# Design review: a nanobody against a DUF3283 family protein

The target was a DUF3283 family protein from Psychrosphaera, or possibly one domain of it.

Target sequence: MSHNIATMPQKEQDAIQHDLMASFWAYKEKRGLMSRPEIIKYIHQHFLEADLQQHLMDRYEYFKSV

Starting nanobody, numbered sequentially rather than by an antibody scheme: EVQLVESGGGLVQPGGSLRLSCAASGFTSGNYSDYWVRQAPGKGLEWVSEIEQDSDDPKYPQSVRGRFTISRDNAKNTLYLQMNSLRPEDTAVYYCAKFFHVKVGGSIFLTDVVRGQGTLVTVSS

Predicted starting complex, target first:
Amino acid sequence: MSHNIATMPQKEQDAIQHDLMASFWAYKEKRGLMSRPEIIKYIHQHFLEADLQQHLMDRYEYFKSV
Amino acid sequence: EVQLVESGGGLVQPGGSLRLSCAASGFTSGNYSDYWVRQAPGKGLEWVSEIEQDSDDPKYPQSVRGRFTISRDNAKNTLYLQMNSLRPEDTAVYYCAKFFHVKVGGSIFLTDVVRGQGTLVTVSS
């Protein structure tokens, strides 16, 4: 079951899921429904690998700019 | 578990139209937003439409505004994307997605993302 974001199975599926999550965070921030500190905290609390954390941050910043 | 299946993609000439469908099946619980997103070959993911669960106020980026229309048929559990005045740069794999979330203290937190397998739209003469 895909209830948990952290359990995504495939490399290509992971990349799409990461971008979906990052775009969600950016979009909801623009609408005042999440703050940047809450998003950063969420990423660091729910993803344990530093490379993944940085990747998600980079994608979130990208989606904020577009 | 919710499953999404996109359909309606295909080859179309510039200036043409297509209507994409996204059929949802399975149990849904909680709050969600519906999205259409696309990924062109060798490019990053781009959202092209969003509509919240109980909203009739869809959102679009400038790149598709006035040409694409998201709609929902709640009786059929189906989301649509009407695409008009198609251009070669609209060529992409299109995905529908449901973003499940919860509200805590006025903030929204993502709990799950479900997407379909995608449907290819090719705009070429």

All structures and binding outcomes here were computed predictions, not laboratory measurements.

## CDR3 against target L20, F24 and E38

The first candidate changed F to M at position 99 in the binder's CDR3, where the phenyl ring had rested on target L20 and F24. It was predicted to bind about as well as the starting design, which remained the running best. M99 reached the same two residues, suggesting that a flexible hydrophobic chain could stand in for the ring. Elsewhere, binder Y35 moved from target Y27 to F24, and hydrogen bonds to target Y27 and Q17 were lost.

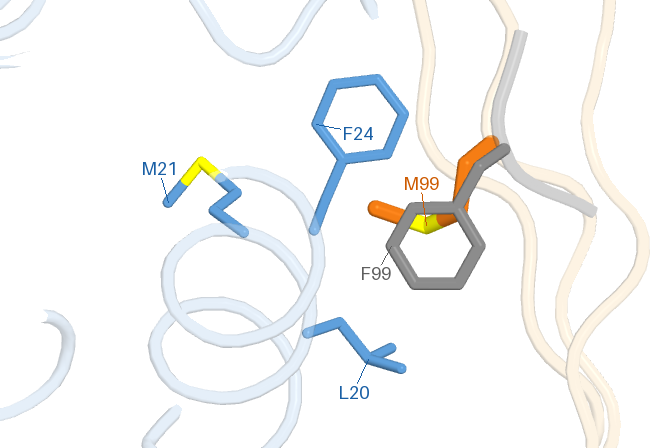
F to M at position 99, with the old side chain in gray, the new one in orange and target L20, M21 and F24 in blue. In every panel, a dashed line is a polar contact in that particular model; a bond that most other predictions lack is treated as absent in the text.

Next came S to T at position 107, a CDR3 serine that had hydrogen-bonded to target E38. This binder was a comparable hit in the predictions and was not carried forward. Threonine kept the bond and added contact with target M34 and E38, so its extra methyl group seemed tolerated but of little use.

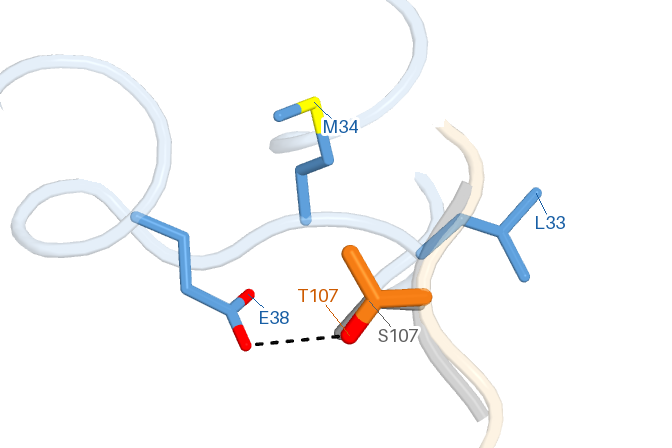
S to T at position 107, beside target L33, M34 and E38.

Replacing F with Y at position 99 put a hydroxyl on the ring that lay against target L20 and F24. It left the predicted hold on the target tighter, and this candidate became the running best. Y99 retained both contacts and hydrogen-bonded to the backbone of L20, which may have helped fix the ring against the helix.

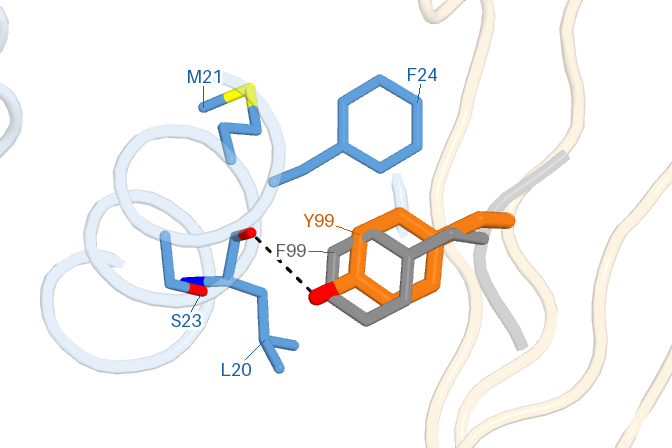
F to Y at position 99, with target L20, M21, S23 and F24.

## CDR1 and CDR2 near target Y27, K28 and R31

In CDR2, E was changed to A at position 52, where the glutamate only grazed target R31 in the running best. Predicted affinity came out lower, and E52 stayed. Alanine made no lasting target contact, and binder I108 lost touch with target K28. The acid may have offered a longer-range attraction to this positively charged patch.

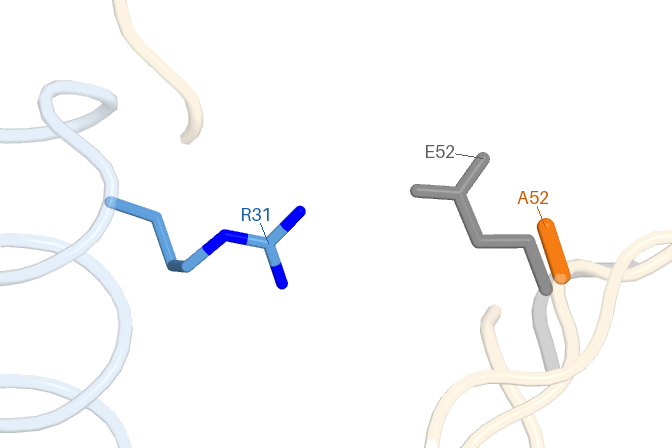
E to A at position 52, shown with target R31.

The CDR1 replacement Y to M at position 35 removed a tyrosine that leaned on target Y27 and hydrogen-bonded to K28. The modelled binder gripped the target worse and was set aside. It adopted a different pose, with M35 against target I5 and L20. The long, flexible side chain may have encouraged this alternative hydrophobic fit.

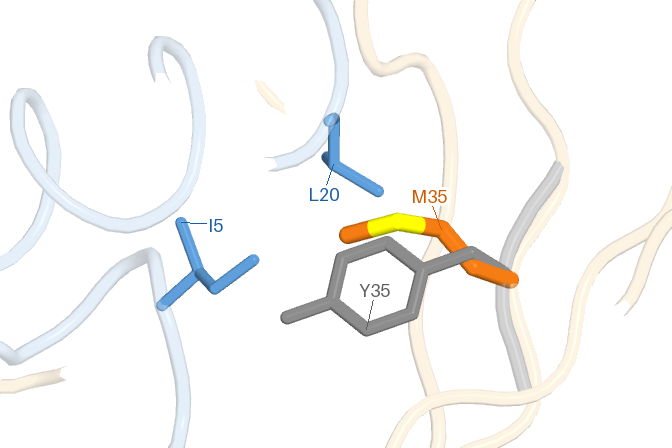
Y to M at position 35, with target I5 and L20 and the old binder laid onto the new pose.

## CDR3 along the target's L33 loop

The next candidate changed I to R at position 108. This CDR3 isoleucine had nestled among target F24, K28 and L33, with a hydrogen bond between its backbone and that of L33. The variant was predicted to be a far weaker binder and was dropped. No reliable pose emerged, plausibly because arginine brought a positive charge into a largely hydrophobic site beside a lysine.

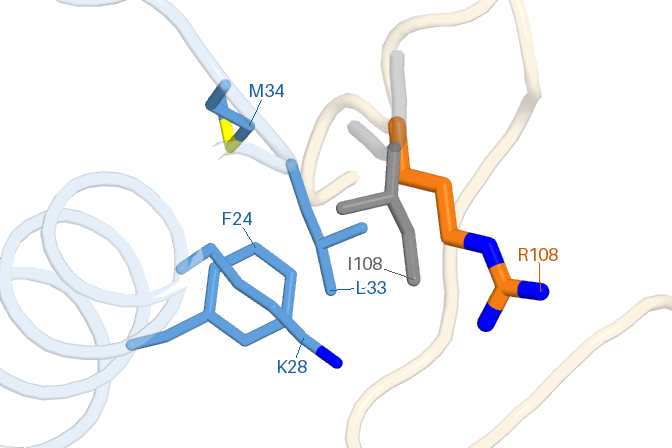
I to R at position 108, among target F24, K28, L33 and M34.

Changing I to W at position 108 placed a large aromatic group where isoleucine had met target F24, K28 and L33. The computed result was a weaker hit than the running best, so I108 remained. Tryptophan kept the backbone bond and touched K28 and L33, but not F24. Binder L45 also lost target F63, and binder E50 lost its salt bridge to K28, suggesting that the bulk disturbed the wider fit.

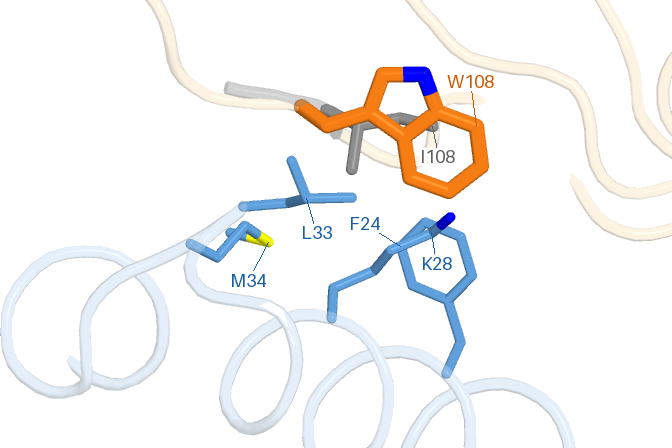
I to W at position 108, among target F24, K28, L33 and M34.

Next door, S to G at position 107 removed the side chain that bonded to target E38. This left the predicted hold far looser, and serine was retained. The variant could not be placed with confidence. Since threonine had been tolerated, the likely causes were the missing hydroxyl, the backbone freedom of glycine, or both.

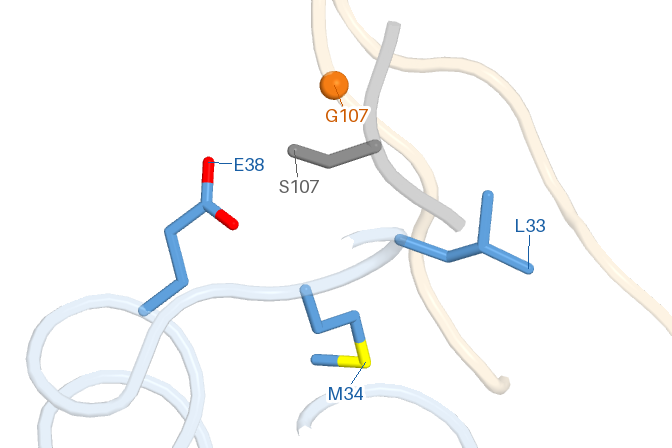
S to G at position 107, beside target L33, M34 and E38.

## CDR2 beside target Y27

Another candidate changed K to V at position 59, a CDR2 lysine that just brushed target Y27. Affinity appeared lower in the prediction, and the replacement was not kept. Valine did settle against Y27, so the contacts did not explain the decline.

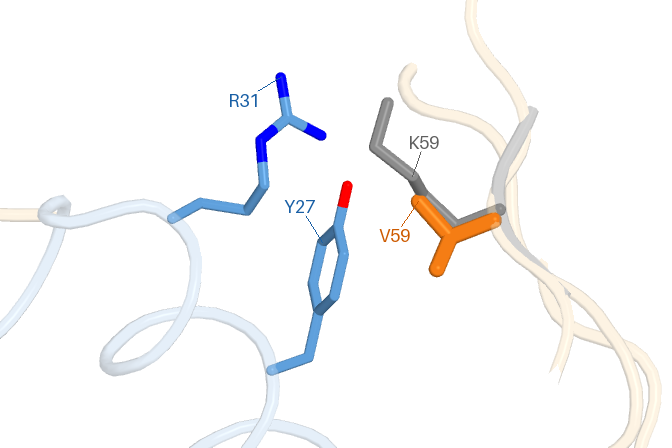
K to V at position 59, with target Y27 and R31 and the old binder laid onto the new pose.

## The flanks of CDR3

The replacement D to T at position 112 altered a binder residue with no persistent target contact. This binder was predicted to grip about the same, and the running best was unchanged. Threonine also stayed clear of the target, so the charge here seemed to matter little.

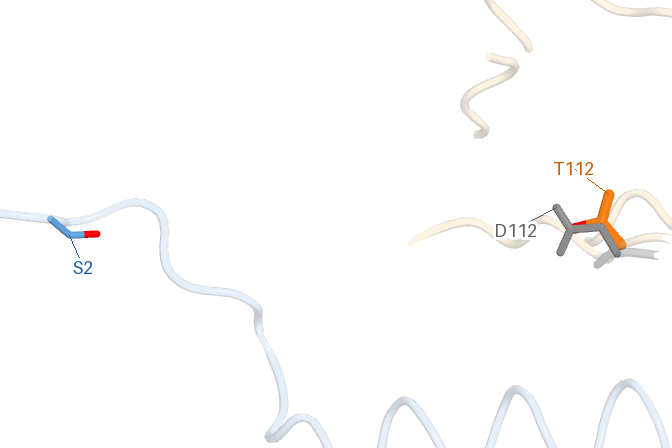
D to T at position 112, shown with target S2.

V was then changed to Y at position 113, where valine had touched target Q17 and L20 and hydrogen-bonded to Q17 through its own backbone. The candidate was a far weaker predicted binder than the running best and was discarded. It had no dependable pose, perhaps because the ring could not fit so close to the helix.

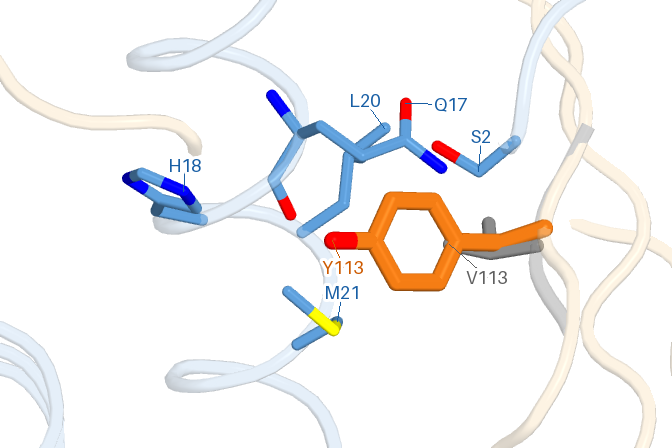
V to Y at position 113, laid onto the earlier pose, with target Q17, H18, L20 and M21.

Changing T to A at position 111 shortened a side chain that had no steady partner on the target. The modelled binder was a weaker hit, and T111 stayed. The pose shifted, with A111 touching target Y42 and bonding to it through the binder backbone. Binder E52 gained a salt bridge to target K28, while binder L45 and I108 lost target F63 and K28, respectively. The new contacts apparently did not repay the lost packing.

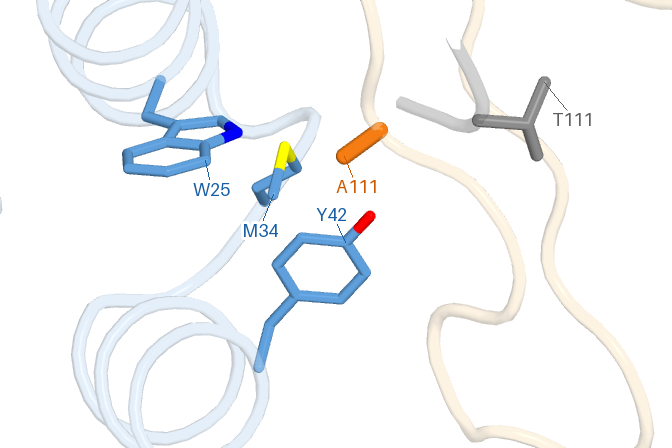
T to A at position 111, with target W25, M34 and Y42.

Next was Y to S at position 99, where tyrosine had covered target L20 and F24 and bonded to the L20 backbone. The predicted hold became far looser, so Y99 was kept. No trustworthy pose was found. Phenylalanine, methionine and tyrosine had all served here, suggesting a need for hydrophobic bulk that a small polar residue could not meet.

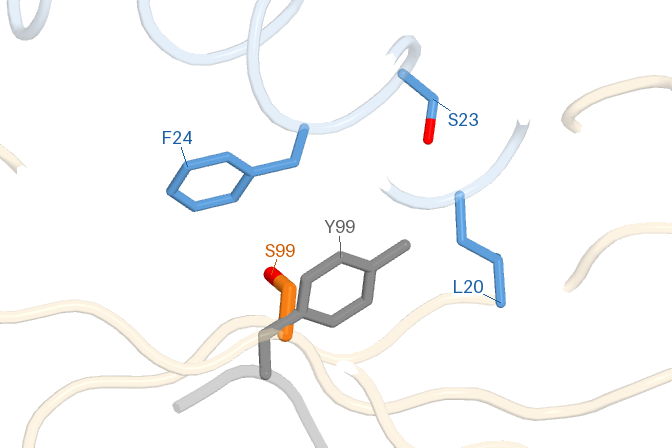
Y to S at position 99, with target L20, S23 and F24.

The replacement V to H at position 114 involved another binder residue without consistent target contact. Expected affinity was lower, and valine stayed. The binder's placement became uncertain, and no direct contact accounted for this. Valine may have supported the base of CDR3 from within the nanobody.

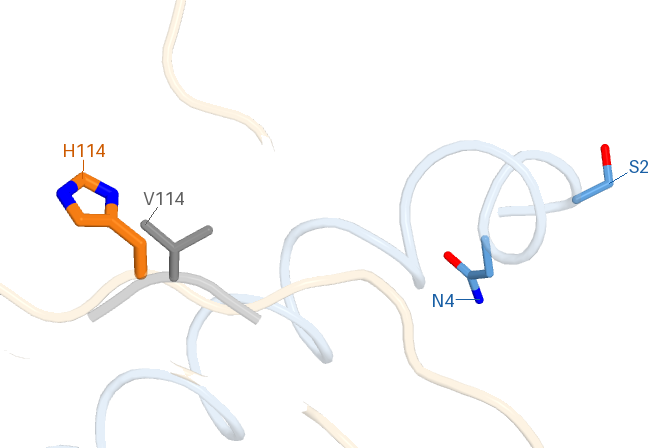
V to H at position 114, shown with target S2 and N4.

V to A at position 113 trimmed the side chain that sat on target Q17 and L20. With it, the binder was predicted to grip far worse, and the running best stood. There was no convincing pose. Taken with the tyrosine result, this suggested a size-sensitive site, where alanine filled too little space and tyrosine too much.

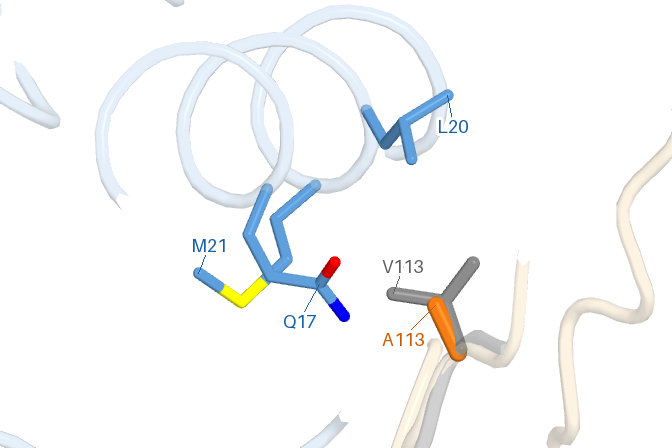
V to A at position 113, laid onto the earlier pose, with target Q17, L20 and M21.

## CDR1 facing the target helix

The next candidate changed Y to V at position 35, removing the ring that met target Y27 and the hydrogen bond to K28. It was predicted to be a far stronger binder and became the running best, carrying both V35 and Y99. Valine itself made no stable target contact. However, binder framework residue W47 now lay against target S23 and F24 and hydrogen-bonded to S23, while binder E50 lost its contact with target Y27 and its salt bridge to R31. A short, branched residue probably let the helix settle onto W47, whereas the longer methionine had accompanied a different pose.

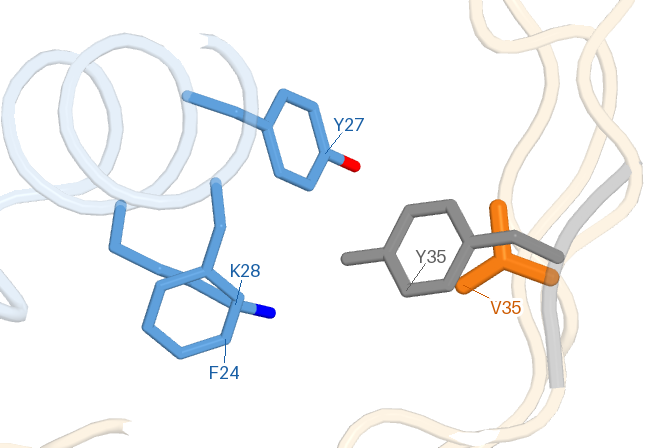
Y to V at position 35, with target F24, Y27 and K28.

## The CDR3 aromatics and the CDR2 salt bridge

On this background, F was changed to N at position 109, where the ring had lain across target M34 and E38. The result was a far weaker predicted hit and was not adopted. Its pose could not be established. The small, polar asparagine presumably could not replace the broad nonpolar surface against M34.

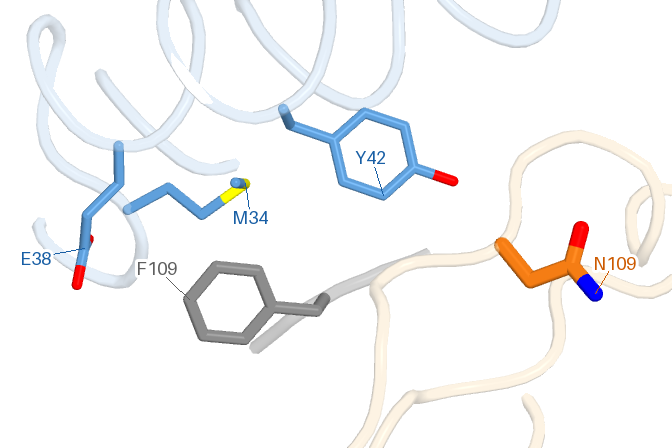
F to N at position 109, laid onto the earlier pose, with target M34, E38 and Y42.

Changing Y back to F at position 99 removed the hydroxyl that bonded to the backbone of target L20. The computed hold stayed about as it was, and the running best kept Y99. Phenylalanine still contacted target L20 and F24. The hydroxyl had helped alongside binder Y35 but seemed dispensable alongside V35, so its value probably depended on the surrounding fit.

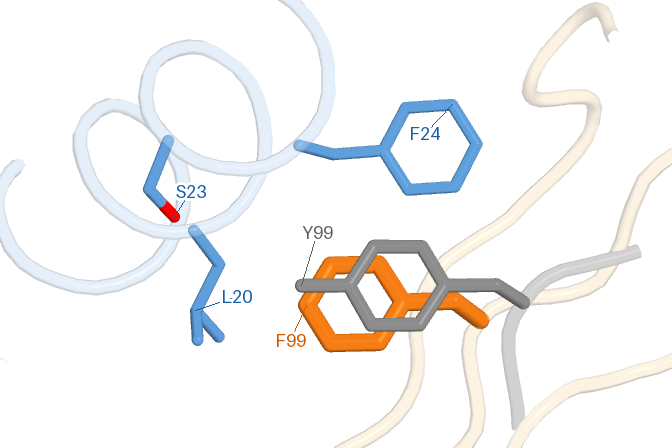
Y to F at position 99, with target L20, S23 and F24.

In CDR2, E to L at position 50 exchanged the acid paired with target K28 for a hydrophobic residue. Predicted affinity was far lower, and E50 was retained. The variant had no well-defined pose, possibly because K28 was left facing a nonpolar group with no compensating charge.

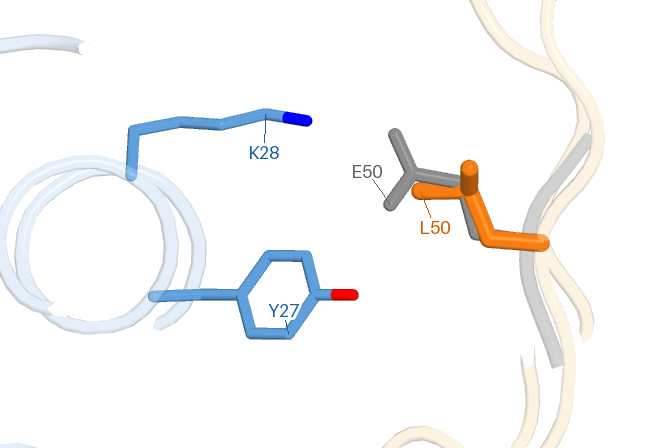
E to L at position 50, laid onto the earlier pose, with target Y27 and K28.

## The interface as a whole

The overall best design combined Y to V at position 35 with F to Y at position 99. It was predicted to bind far better than the starting nanobody, with moderate confidence in the modelled interface.

Final sequence: EVQLVESGGGLVQPGGSLRLSCAASGFTSGNYSDVWVRQAPGKGLEWVSEIEQDSDDPKYPQSVRGRFTISRDNAKNTLYLQMNSLRPEDTAVYYCAKYFHVKVGGSIFLTDVVRGQGTLVTVSS

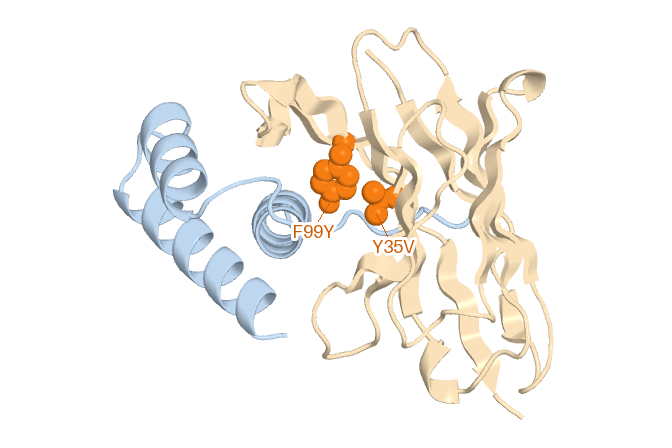
The final complex, with the target in pale blue, the binder in pale orange and the changed side chains, V35 and Y99, as orange spheres.

The predictions favored hydrophobic cover over the target helix bearing L20 and F24. Binder framework residues V37, L45 and R115 gathered around target L20, while W47 met target S23, F24 and Y27, and CDR3 residue L110 met target M21 and F24. None of these binder residues was varied. Among the tested positions, 99 needed a sizeable, largely nonpolar side chain, with Y and F comparable in the final setting. Valine was preferred at 113 for its apparent fit, and at 35, probably for the room it left.

Around the target's L33 and M34 loop, the predictions favored a small hydroxyl residue at binder position 107 to reach target E38, isoleucine at 108 and phenylalanine at 109. Near target K28 and R31, they favored keeping the binder's acids, especially E50.

The replacements to avoid, by these predictions, were small polar residues at 99 or 109, glycine at 107, positive charge or extra bulk at 108, a marked size change at 113, methionine at 35 and loss of the charge at 50. Binder K59, T111 and V114 also outperformed the replacements tried, despite having little or no direct contact with the target.